# Reading a Binding Site Edit by Edit: A Minibinder Against a SnoaL-like Domain Protein

## The target and its site

The target is a SnoaL-like domain-containing protein from Actinomycetes, and the sequence shown may be only one domain of it. Every structure and every effect on binding described here comes from computer prediction, not from a laboratory test.

Target sequence: MNAPTDRADLIELLSRYADIADLKEFTELPGLVFTDPLTLDFESVADIPPMTTPLDDYLEIIRASFAPFTATHHAITGHVIGIDGDRATIHAHVRAEHWLSEEFTGGGPNRWLVVGFYDNEAVRTADGWRLDRVKLTATYQENAHLSGAALAAGQAR

The site combines two kinds of surface. One is acidic: Glu43, Asp47, Asp56, Asp57 and Glu60. The other is largely greasy: Ile48, Pro49, Pro50 and Met51 on one stretch, Ile61 and Ala64 on a helix, and Leu151 on another helix near the end of the chain.

The starting binder is a 64-residue minibinder.

Starting binder sequence: RKKPTEEDLDELLEDSRDITDPDEQEEEAEDFLGEFFDDGDPESYERMKSVTMILLERYAERNQ

In silico complex, binder last:
């Protein structure tokens, strides 16, 4: 596989990552996007230390986090990709919007906005490229308080 | 104030691997966070607590 094909596949990989969250698709897409296990670095948005976890644990965190949102949208653009043999780095801009039902907000603002960067890493497997490290750096947020309440509500359901 | 490390989290999970009761898991998560989130941001606390509880539950399930 040559570099132009690799670049296209790596761009699509992040689009599929966005689809897992935005379509709440936790059965087919995760195995096409991630290794098992994978390394997660969401310290910037959740104060959680970087960690290497089984894929299924990450999927449960996503499921619980996103269950209370009536809609989400992850716009991922501006990819800067480095390829070195069977490893790649993918830097991209992200604008992520999450809308909570008015039940949880009591009629107040209901959109949690995250603006920032992904600095992800990928490995070439026998079945194509997969993300083995995910890092999100938030540079701006609106209504960040909605994120904690939503995750707690998702677990309780 | 001090942020937890991956090693701190791994130690929590291993030490709590036999705790399967959700109420006890919540207490363990709160005790862990109390050690590291003295006067922290309330939103960050709630997110970290919820993630920690998910990890506790799943680690315990795998070790039964």
């Amino acid at each position: 596989m040559n570099a132009p094909t690799d670049r296209a596949d790596l761009i699509e990989l992040l689009s599929r990552y966005a689809d897992i969250a935005d379509l709440k698709e936790f059965t087919e897409l995760p195995g096409l996007v991630f290794t098992d296990p994978l390394t997660l670095d969401f310290e910037s948005v959740a104060d959680i230390p970087p960690m290497t976890t089984p894929l299924d644990d990450y999927l449960e965190i996503i499921r619980a986090s996103f269950a209370p949102f009536t809609a989400t949208h992850h716009a991922i653009t501006g990819h800067v990709i480095g390829i070195d043999g069977d490893r790649a780095t993918i830097h991209a801009h992200v604008r992520a919007e999450h809308w909570l039902s008015e039940e949880f907000t009591g009629g107040g603002p209901n959109r949690w906005l995250v603006v920032g960067f992904y600095d992800n890493e990928a490995v070439r497997t026998a079945d194509g490229w997969r993300l083995d490290r995910v890092k999100l750096t938030a540079t701006y947020q609106e209504n960040a308080h909605l994120s904690g309440a939503a995750l707690a509500a998702g677990q309780a359901r | 104030r001090k942020k937890p490390t991956e090693e701190d989290l791994d130690e929590l999970l291993e030490d709590s691997r036999d705790i399967t009761d959700p109420d006890e898991q919540e207490e363990e998560a709160e005790d862990f966070l109390g050690e590291f989130f003295d006067d922290g941001d309330p939103e960050s606390y709630e997110r970290m607590k919820s993630v920690t509880m998910i990890l506790l539950e799943r680690y315990a399930e795998r070790n039964q």

Its helix 3 supplies most of the contacts, helped by the first loop and the start of helix 1. Each mutant below is built on the best design so far and compared with it. At the outset, that is the starting binder.

## 1. p.Arg47Gln/p.Arg62Ala

Both edits remove an arginine from helix 3 of the binder. Arg47 packs against the target's Ala46, while Arg62 forms a salt bridge with the target's Asp57. The mutant is predicted to bind far worse, so neither edit is kept. The model no longer places the binder reliably, which leaves no new contacts to read. One likely factor is the loss of positive charge beside Asp57, though the two edits cannot be separated.

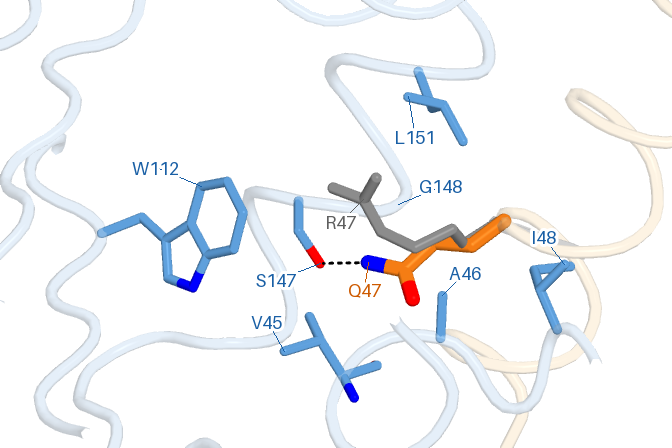
Close-up of p.Arg47Gln, old side chain gray and new one orange, with target residues including Ala46, Ser147 and Leu151 in blue. In every panel, a dashed line is a polar contact in that particular model; the description keeps to bonds found in a majority of the models.

## 2. p.Phe37Tyr/p.Ser44Gly

Phe37, in a binder loop, only grazes the target's Asp47. Ser44, on helix 3, hydrogen-bonds to that same aspartate. This mutant is predicted to bind about as well as the best design so far, which stays unchanged. Tyr37 now hydrogen-bonds to the backbone of Asp47, while Gly44 makes no lasting contact and the binder's Asp41 comes near Asp47, like charge facing like. The new hydrogen bond may roughly offset the lost one.

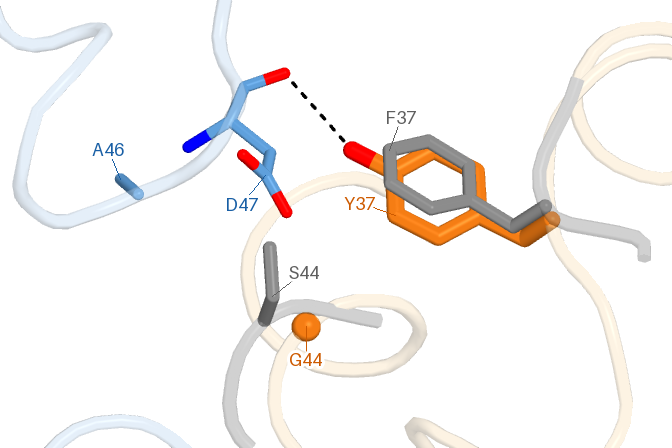
Close-up of p.Phe37Tyr and p.Ser44Gly beside the target's Ala46 and Asp47.

## 3. p.Leu9Val/p.Arg58Asn

Leu9, on helix 1, packs against the target's Met51. Arg58, on helix 3, lies across Asp56, Asp57 and Glu60 and forms a salt bridge with Asp57. Predicted binding is worse, and both edits are dropped. Val9 still covers Met51 and also reaches Pro49. Asn58 hydrogen-bonds to Asp57 and Glu60, but it carries no charge, so the salt bridge is gone; that is the likelier source of the loss.

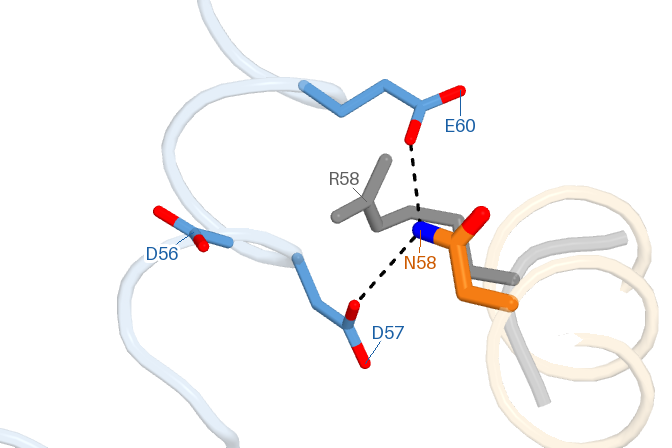
Close-up of p.Arg58Asn with the target's Asp56, Asp57 and Glu60.

## 4. p.Glu6Leu/p.Glu46Asp

Glu6, on helix 1, packs on the target's Pro50 and Met51, and its side chain hydrogen-bonds to the backbone of Thr52. Glu46, on helix 3, makes only slight contact with Gly148. The mutant is predicted to bind far worse and is set aside. Leu6 keeps Met51 alone, while Asp46 sits more fully against Gly148. Leucine's side chain cannot hydrogen-bond, so the lost link to Thr52 may matter, although Asp46 could share the blame.

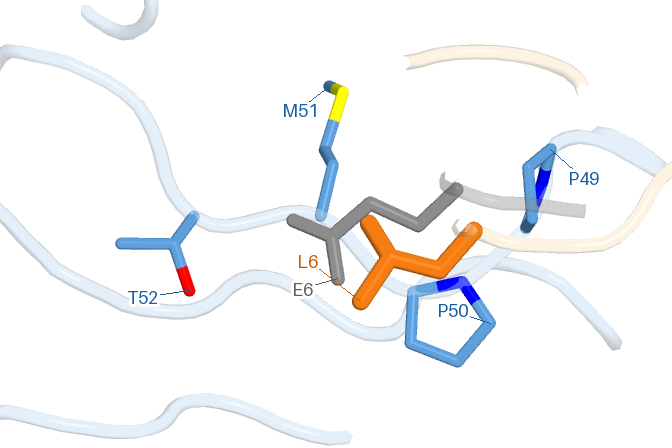
Close-up of p.Glu6Leu with the target's Pro49, Pro50, Met51 and Thr52.

## 5. p.Glu6His/p.Glu43Leu

Position 6 changes again, this time alongside Glu43, which starts helix 3 and packs on the target's Ala144 and His145. The model expects worse binding, and the best design so far still stands. His6 touches only Met51, and Leu43 only His145. Elsewhere, Ser44 packs on Asp47, the binder's Asp41 approaches that aspartate, and Ser50 loses a hydrogen bond to Gln155. Histidine is polar, yet here it does not replace the bond to Thr52, a plausible part of the cost.

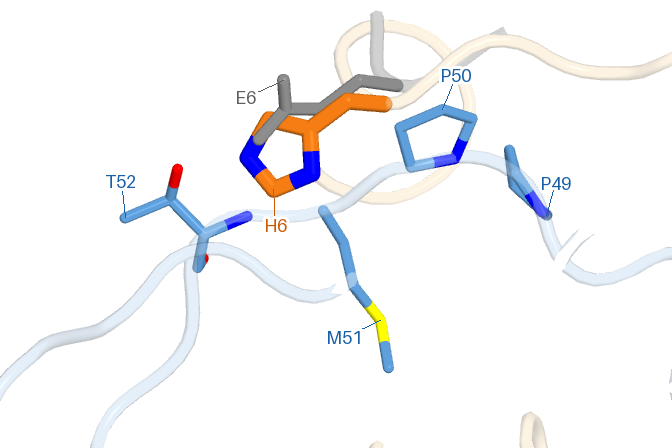
Close-up of p.Glu6His with the target's Pro49, Pro50, Met51 and Thr52.

## 6. p.Ile54Tyr/p.Arg58Leu/p.Arg62Tyr

All three edits fall on helix 3. Ile54 packs on the target's Glu60, Ile61 and Gln155; Arg58 and Arg62 both form salt bridges with Asp57. Binding is predicted to be far worse, and nothing is carried forward. The binder's placement becomes too uncertain for its contacts to be trusted. Two positive charges have left an acidic patch, which probably contributes, but the larger Tyr54 cannot be ruled out.

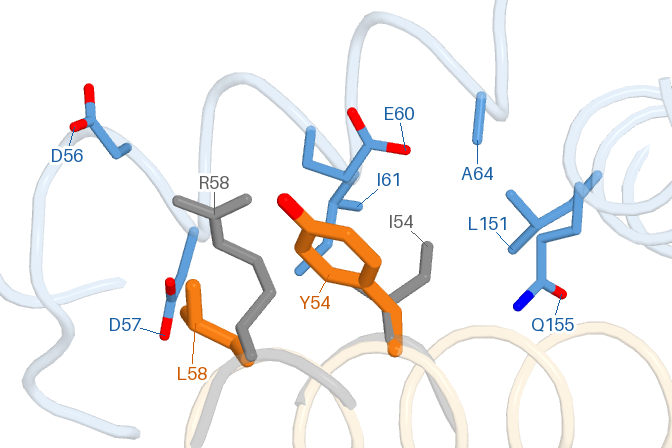
Close-up of p.Ile54Tyr and p.Arg58Leu, the mutant laid onto the earlier design's pose, with target residues including Asp57, Glu60 and Ile61.

## 7. p.Glu46Ser/p.Met53Thr/p.Arg62Phe

Glu46 and Met53 lie at the edge of the interface, with slight contact to the target's Gly148 and Gln155 respectively. Arg62 holds its salt bridge with Asp57. This mutant, too, is predicted to bind far worse, and the best design so far is retained. No dependable pose emerges. Phenylalanine is uncharged and cannot pair with Asp57, so position 62 is the natural suspect, though not a proven one.

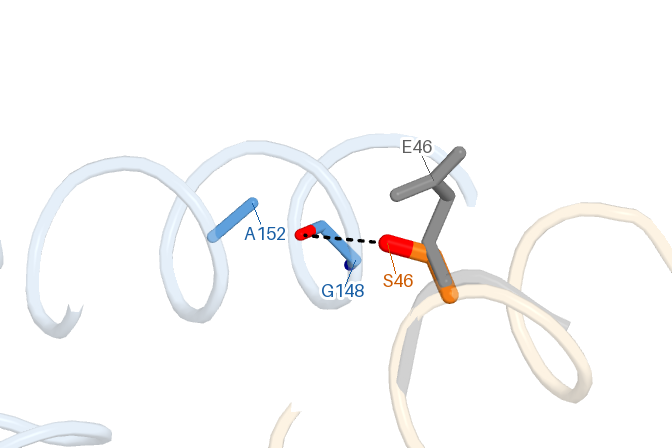
Close-up of p.Glu46Ser with the target's Gly148 and Ala152.

## 8. p.Met48Asn/p.Met53Arg

Met48, on helix 3, packs against the target's Ile48 and Pro49, whereas Met53 only grazes Gln155. Predicted binding falls far below that of the best design so far, and both methionines stay. Again the model gives no pose firm enough to interpret. Asparagine is polar and a poor match for a greasy surface, which may explain some of the loss; the part played by Arg53 is unknown.

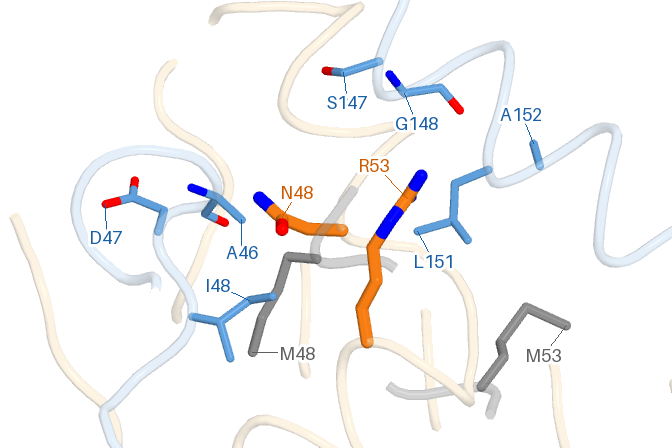
Close-up of p.Met48Asn and p.Met53Arg, the mutant laid onto the earlier design's pose, with target residues including Asp47, Ile48 and Leu151.

## 9. p.Lys3Glu/p.Phe37Glu/p.Ser44His

Lys3, in the first loop, forms salt bridges with the target's Glu43 and Asp47. Phe37 grazes Asp47, and Ser44 hydrogen-bonds to it. The mutant is predicted to bind worse, so all three edits are discarded. His44 does well locally, packing on Asp47 and hydrogen-bonding to its backbone, but Glu37 makes no lasting contact. Pro4 loses Pro49, and Arg58 loses its packing on Asp56. Glu3 now sits near Glu43, and this reversal from attraction to repulsion is a likely cause.

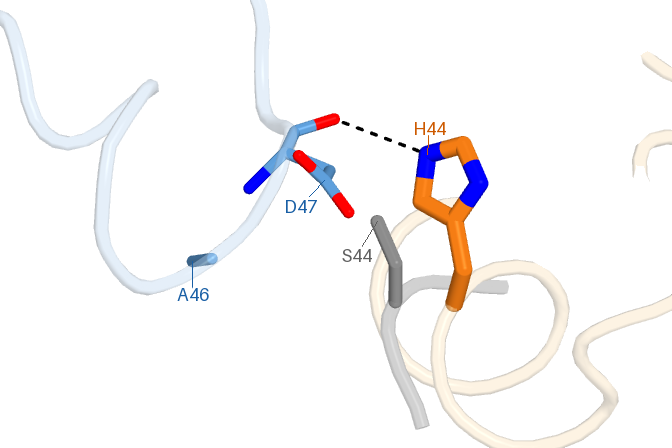
Close-up of p.Ser44His with the target's Ala46 and Asp47.

## 10. p.Glu6Ala/p.Glu43Ser/p.Arg58Pro

Here Glu6 gives up its contacts with the target's Pro50, Met51 and Thr52, Glu43 those with Ala144 and His145, and Arg58 those with Asp56, Asp57 and Glu60. The prediction is far worse binding, and the best design so far does not change. The binder cannot be placed with confidence. Proline generally disrupts a helix when put in its middle, so Pro58 may harm helix 3 itself as well as removing a charge.

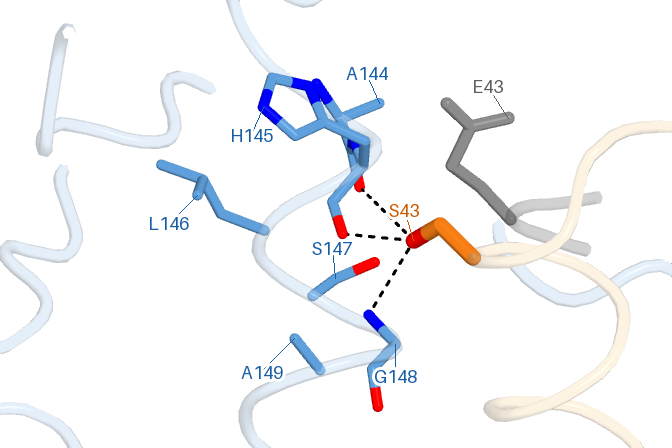
Close-up of p.Glu43Ser with target residues including Ala144, His145 and Gly148.

## 11. p.Ser44Tyr/p.Arg62His

Ser44 hydrogen-bonds to the target's Asp47, and Arg62 forms its salt bridge with Asp57. Together the edits are predicted to make binding far worse, and they go no further. Yet the pose is readable: Tyr44 packs on Asp47 and hydrogen-bonds to its backbone, Lys3 packs there too, and Arg47 hydrogen-bonds to the backbone of Ala46. Against that, Pro4 loses Pro49 and Val51 loses Ile61. His62 keeps only a hydrogen bond to Asp57, perhaps a weak substitute because histidine is mostly uncharged at neutral pH.

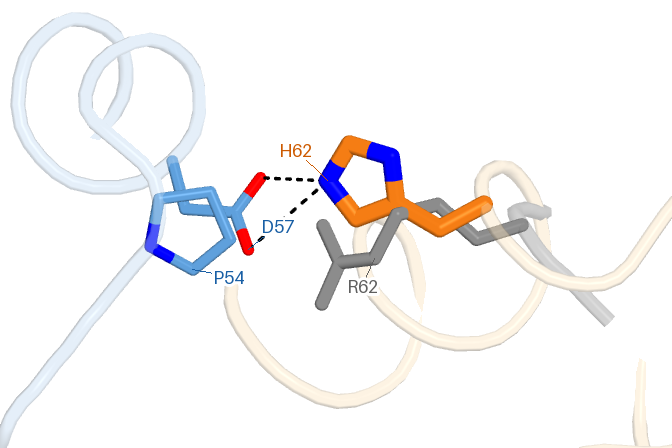
Close-up of p.Arg62His with the target's Pro54 and Asp57.

## 12. p.Glu6Gln/p.Ser44Ala

Glu6 again contacts the target's Pro50, Met51 and the backbone of Thr52, and Ser44 again hydrogen-bonds to Asp47. Predicted binding is about the same, and the best design so far keeps its place. Gln6 packs on Met51 and Thr52 and preserves the hydrogen bond to the Thr52 backbone. Ala44 packs on Asp47, while Ser50 loses a hydrogen bond to Gln155. Glutamine is close to glutamate in size and still polar, which probably explains why it is tolerated.

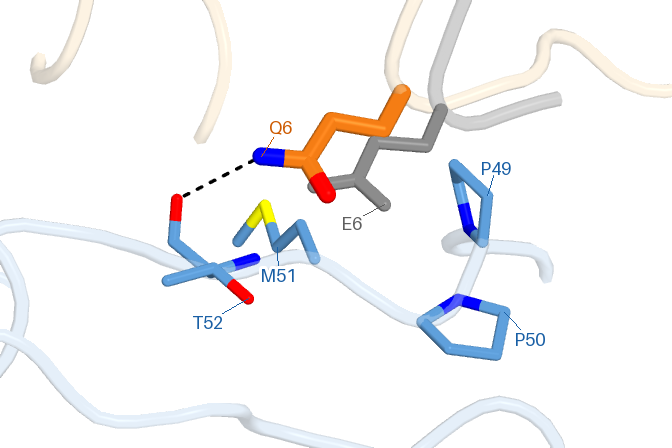
Close-up of p.Glu6Gln with the target's Pro49, Pro50, Met51 and Thr52.

## 13. p.Glu6Lys/p.Glu43Phe/p.Arg47Tyr

This mutant changes Glu6, with its link to the target's Thr52; Glu43, which packs on Ala144 and His145; and Arg47, which packs on Ala46. It is predicted to bind worse, and the three original residues remain. Tyr47 actually gains surface, covering Ala46, Gly148 and Leu151. Phe43 keeps His145 but not Ala144, and Lys6 only skims Pro49, Pro50 and Thr52. Losing the hydrogen bond at position 6 may outweigh what Tyr47 adds.

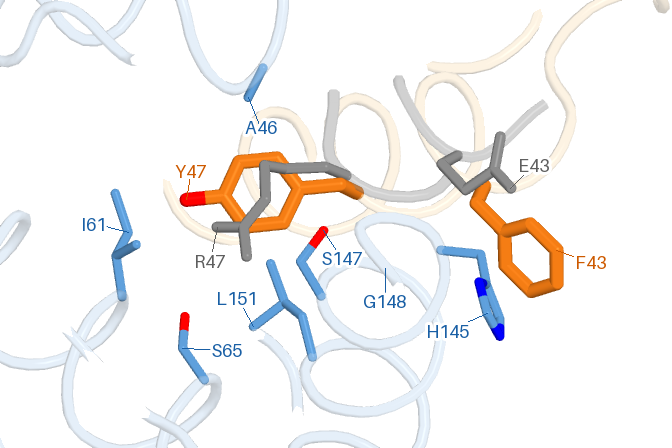
Close-up of p.Arg47Tyr and p.Glu43Phe with target residues including Ala46, His145 and Leu151.

## 14. p.Val51Leu/p.Ile54Val

These edits trade one greasy residue for another on helix 3. Val51 packs on the target's Ile48 and Ile61, and Ile54 on Glu60, Ile61 and Gln155. Even so, the mutant is predicted to bind far worse, and it is not adopted. Leu51 adds Leu151 to its contacts, Val54 gives up Glu60, Arg58 loses Asp56, and Ser50 loses a hydrogen bond to Gln155. The smaller Val54 may fill the site less well, but these modest changes do not fully explain so large a drop.

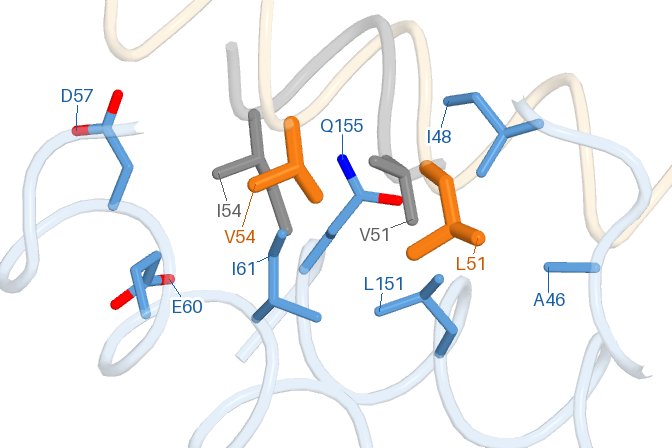
Close-up of p.Ile54Val and p.Val51Leu with target residues including Ile48, Glu60, Ile61 and Leu151.

## 15. p.Glu46Thr/p.Leu55Met

Glu46 barely meets the target's Gly148, while Leu55, on helix 3, packs on Met51 and Asp57. Worse binding is predicted, and neither edit is kept. Thr46 packs more fully on Gly148; Met55 holds Met51 but lets go of Asp57. Ser50 also loses a hydrogen bond to Gln155, as it does in trial 12 without a penalty. The reduced contact with Asp57 is a possible cause, no more.

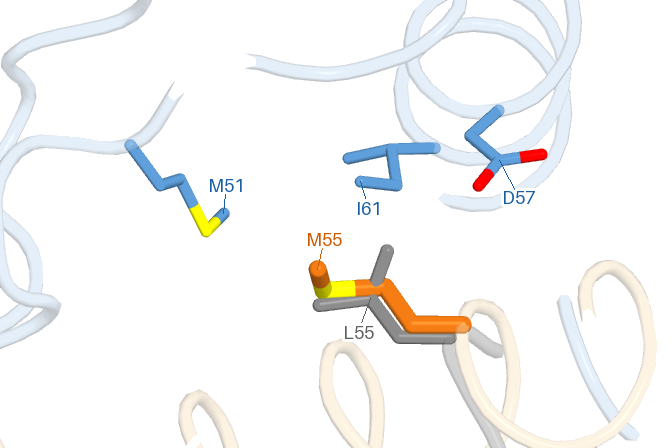
Close-up of p.Leu55Met with the target's Met51, Asp57 and Ile61.

## 16. p.Phe37Met/p.Ser50Phe

Phe37 grazes the target's Asp47. Ser50, on helix 3, packs on Leu151 and hydrogen-bonds to Gln155 through both its backbone and its side chain. The mutant is predicted to bind better and becomes the best design so far, so Met37 and Phe50 are carried forward. Phe50 gives up Gln155 but packs on Ala64, Ser65 and Leu151. Met37 touches Asp47 as lightly as before, and the binder's Asp39 comes near that aspartate. The larger, greasy Phe50 is the likelier source of the gain.

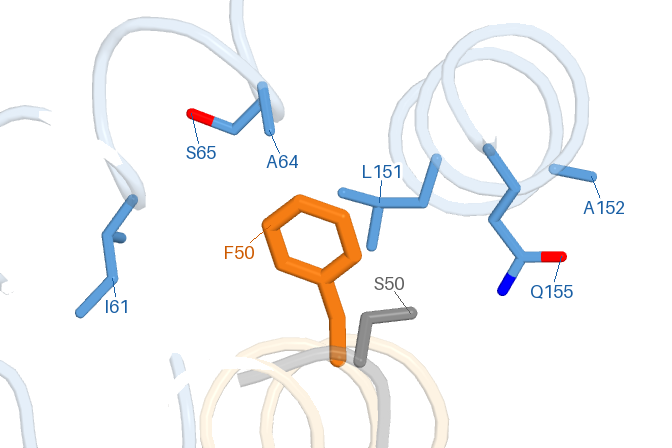
Close-up of p.Ser50Phe with target residues including Ala64, Ser65, Leu151 and Gln155.

## 17. p.Glu6Asp/p.Met48Arg/p.Arg62Asn

In the new background, Glu6 packs on the target's Met51 and hydrogen-bonds to the backbone of Thr52, Met48 packs on Asp47, and Arg62 pairs with Asp57. With all three changed, binding is predicted to be far worse, and the design carrying Met37 and Phe50 remains the best so far. The model loses a dependable pose. Asn62 is polar but uncharged, so the salt bridge with Asp57 cannot survive, though the other edits may contribute.

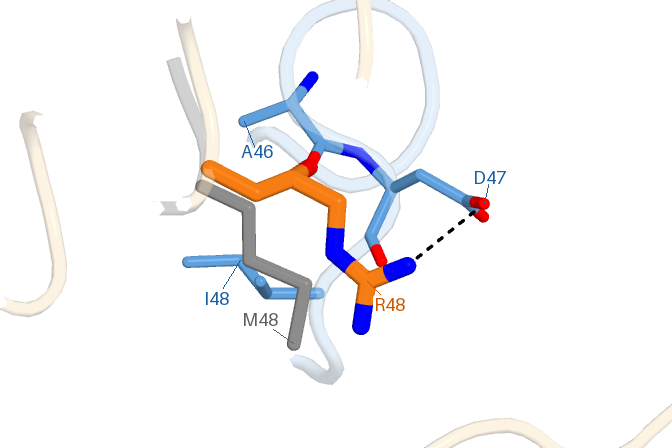
Close-up of p.Met48Arg with the target's Ala46, Asp47 and Ile48.

## 18. p.Pro4Ile/p.Arg47Lys/p.Leu55Arg

Pro4 packs on the target's Pro49, and Leu55 on Met51 and Asp57. Arg47 packs on Val45 and Ala46 and hydrogen-bonds to Ser147 and the Val45 backbone. This mutant is predicted to bind better, and all three edits join the best design so far. Ile4 still covers Pro49. Lys47 keeps the Val45 backbone bond and packs on Ala46 and Leu151. Arg55 packs on Thr53 and Asp57 and forms a salt bridge with Asp57. Elsewhere, Glu6 gains a hydrogen bond to Thr52, Phe50 reaches Ile61 and Arg62 reaches Pro54, while Lys3 loses its salt bridge with Asp47. The new positive charge beside Asp57 is a plausible main contributor, but no mutant isolates it.

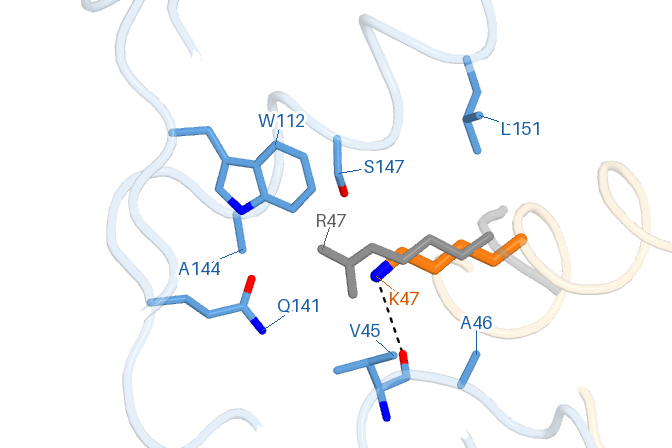
Close-up of p.Arg47Lys with target residues including Val45, Ala46, Ser147 and Leu151.

## 19. p.Thr5Val/p.Lys49His

Thr5 only brushes the target's Pro49, and Lys49, on helix 3, has no lasting contact. The mutant is nevertheless predicted to bind far worse, and both edits are rejected. Neither Val5 nor His49 makes a steady contact, the whole pose shifts, and Arg58 loses its salt bridge with Asp57. The contacts show what is lost but not why such peripheral edits should cause it.

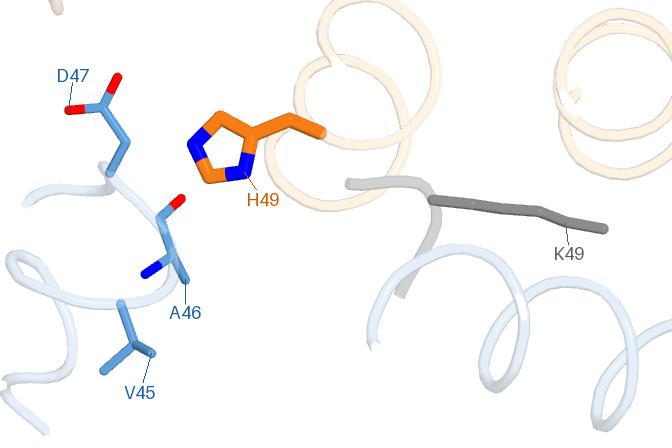
Close-up of p.Lys49His, the old binder laid onto the new pose, with the target's Val45, Ala46 and Asp47.

## The final design

The overall best is the design from trial 18. It carries p.Pro4Ile/p.Phe37Met/p.Arg47Lys/p.Ser50Phe/p.Leu55Arg relative to the start, and it is predicted to bind far better than the starting binder.

Final binder sequence: RKKITEEDLDELLEDSRDITDPDEQEEEAEDFLGEFMDDGDPESYEKMKFVTMIRLERYAERNQ

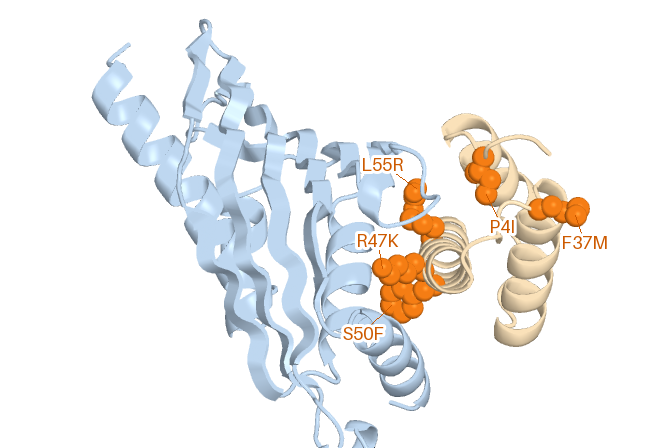
The whole final complex, target pale blue and binder pale orange, with the side chains that differ from the start shown as orange spheres.

## What this target wants from a binder

The predictions favor positive charge facing the target's Asp56 and Asp57. Arg58 and Arg62 hold that ground in the final design, joined by Arg55. Every replacement tried at 58 or 62 appears in a mutant predicted to bind worse or far worse, though always with other edits. Lys3, facing Glu43, fits the same pattern, and a glutamate there is best avoided.

Along the middle of helix 3, they favor greasy side chains: Met48 by Ile48 and Pro49, Val51 and Ile54 by Ile61, and a large aromatic at 50 against Ala64 and Leu151. Polar or charged residues at 48 accompany far worse predictions. Even the conservative pair at 51 and 54 does, so shape may matter as well as greasiness.

Position 6 favors a side chain that can hydrogen-bond to the Thr52 backbone. Glutamate does so, and glutamine appears tolerated; leucine, histidine, alanine, lysine and aspartate all come with losses. At 44, small residues seem acceptable, while histidine and tyrosine appear only in weaker mutants. At 47, lysine is the one replacement found in an improved design.

Finally, a new contact is not a gain in itself. Tyr47 and Thr46 both add packing in mutants predicted to bind worse, and edits at 5 and 49, almost out of reach of the target, accompany a large predicted loss. Each change is best judged by what the whole interface keeps.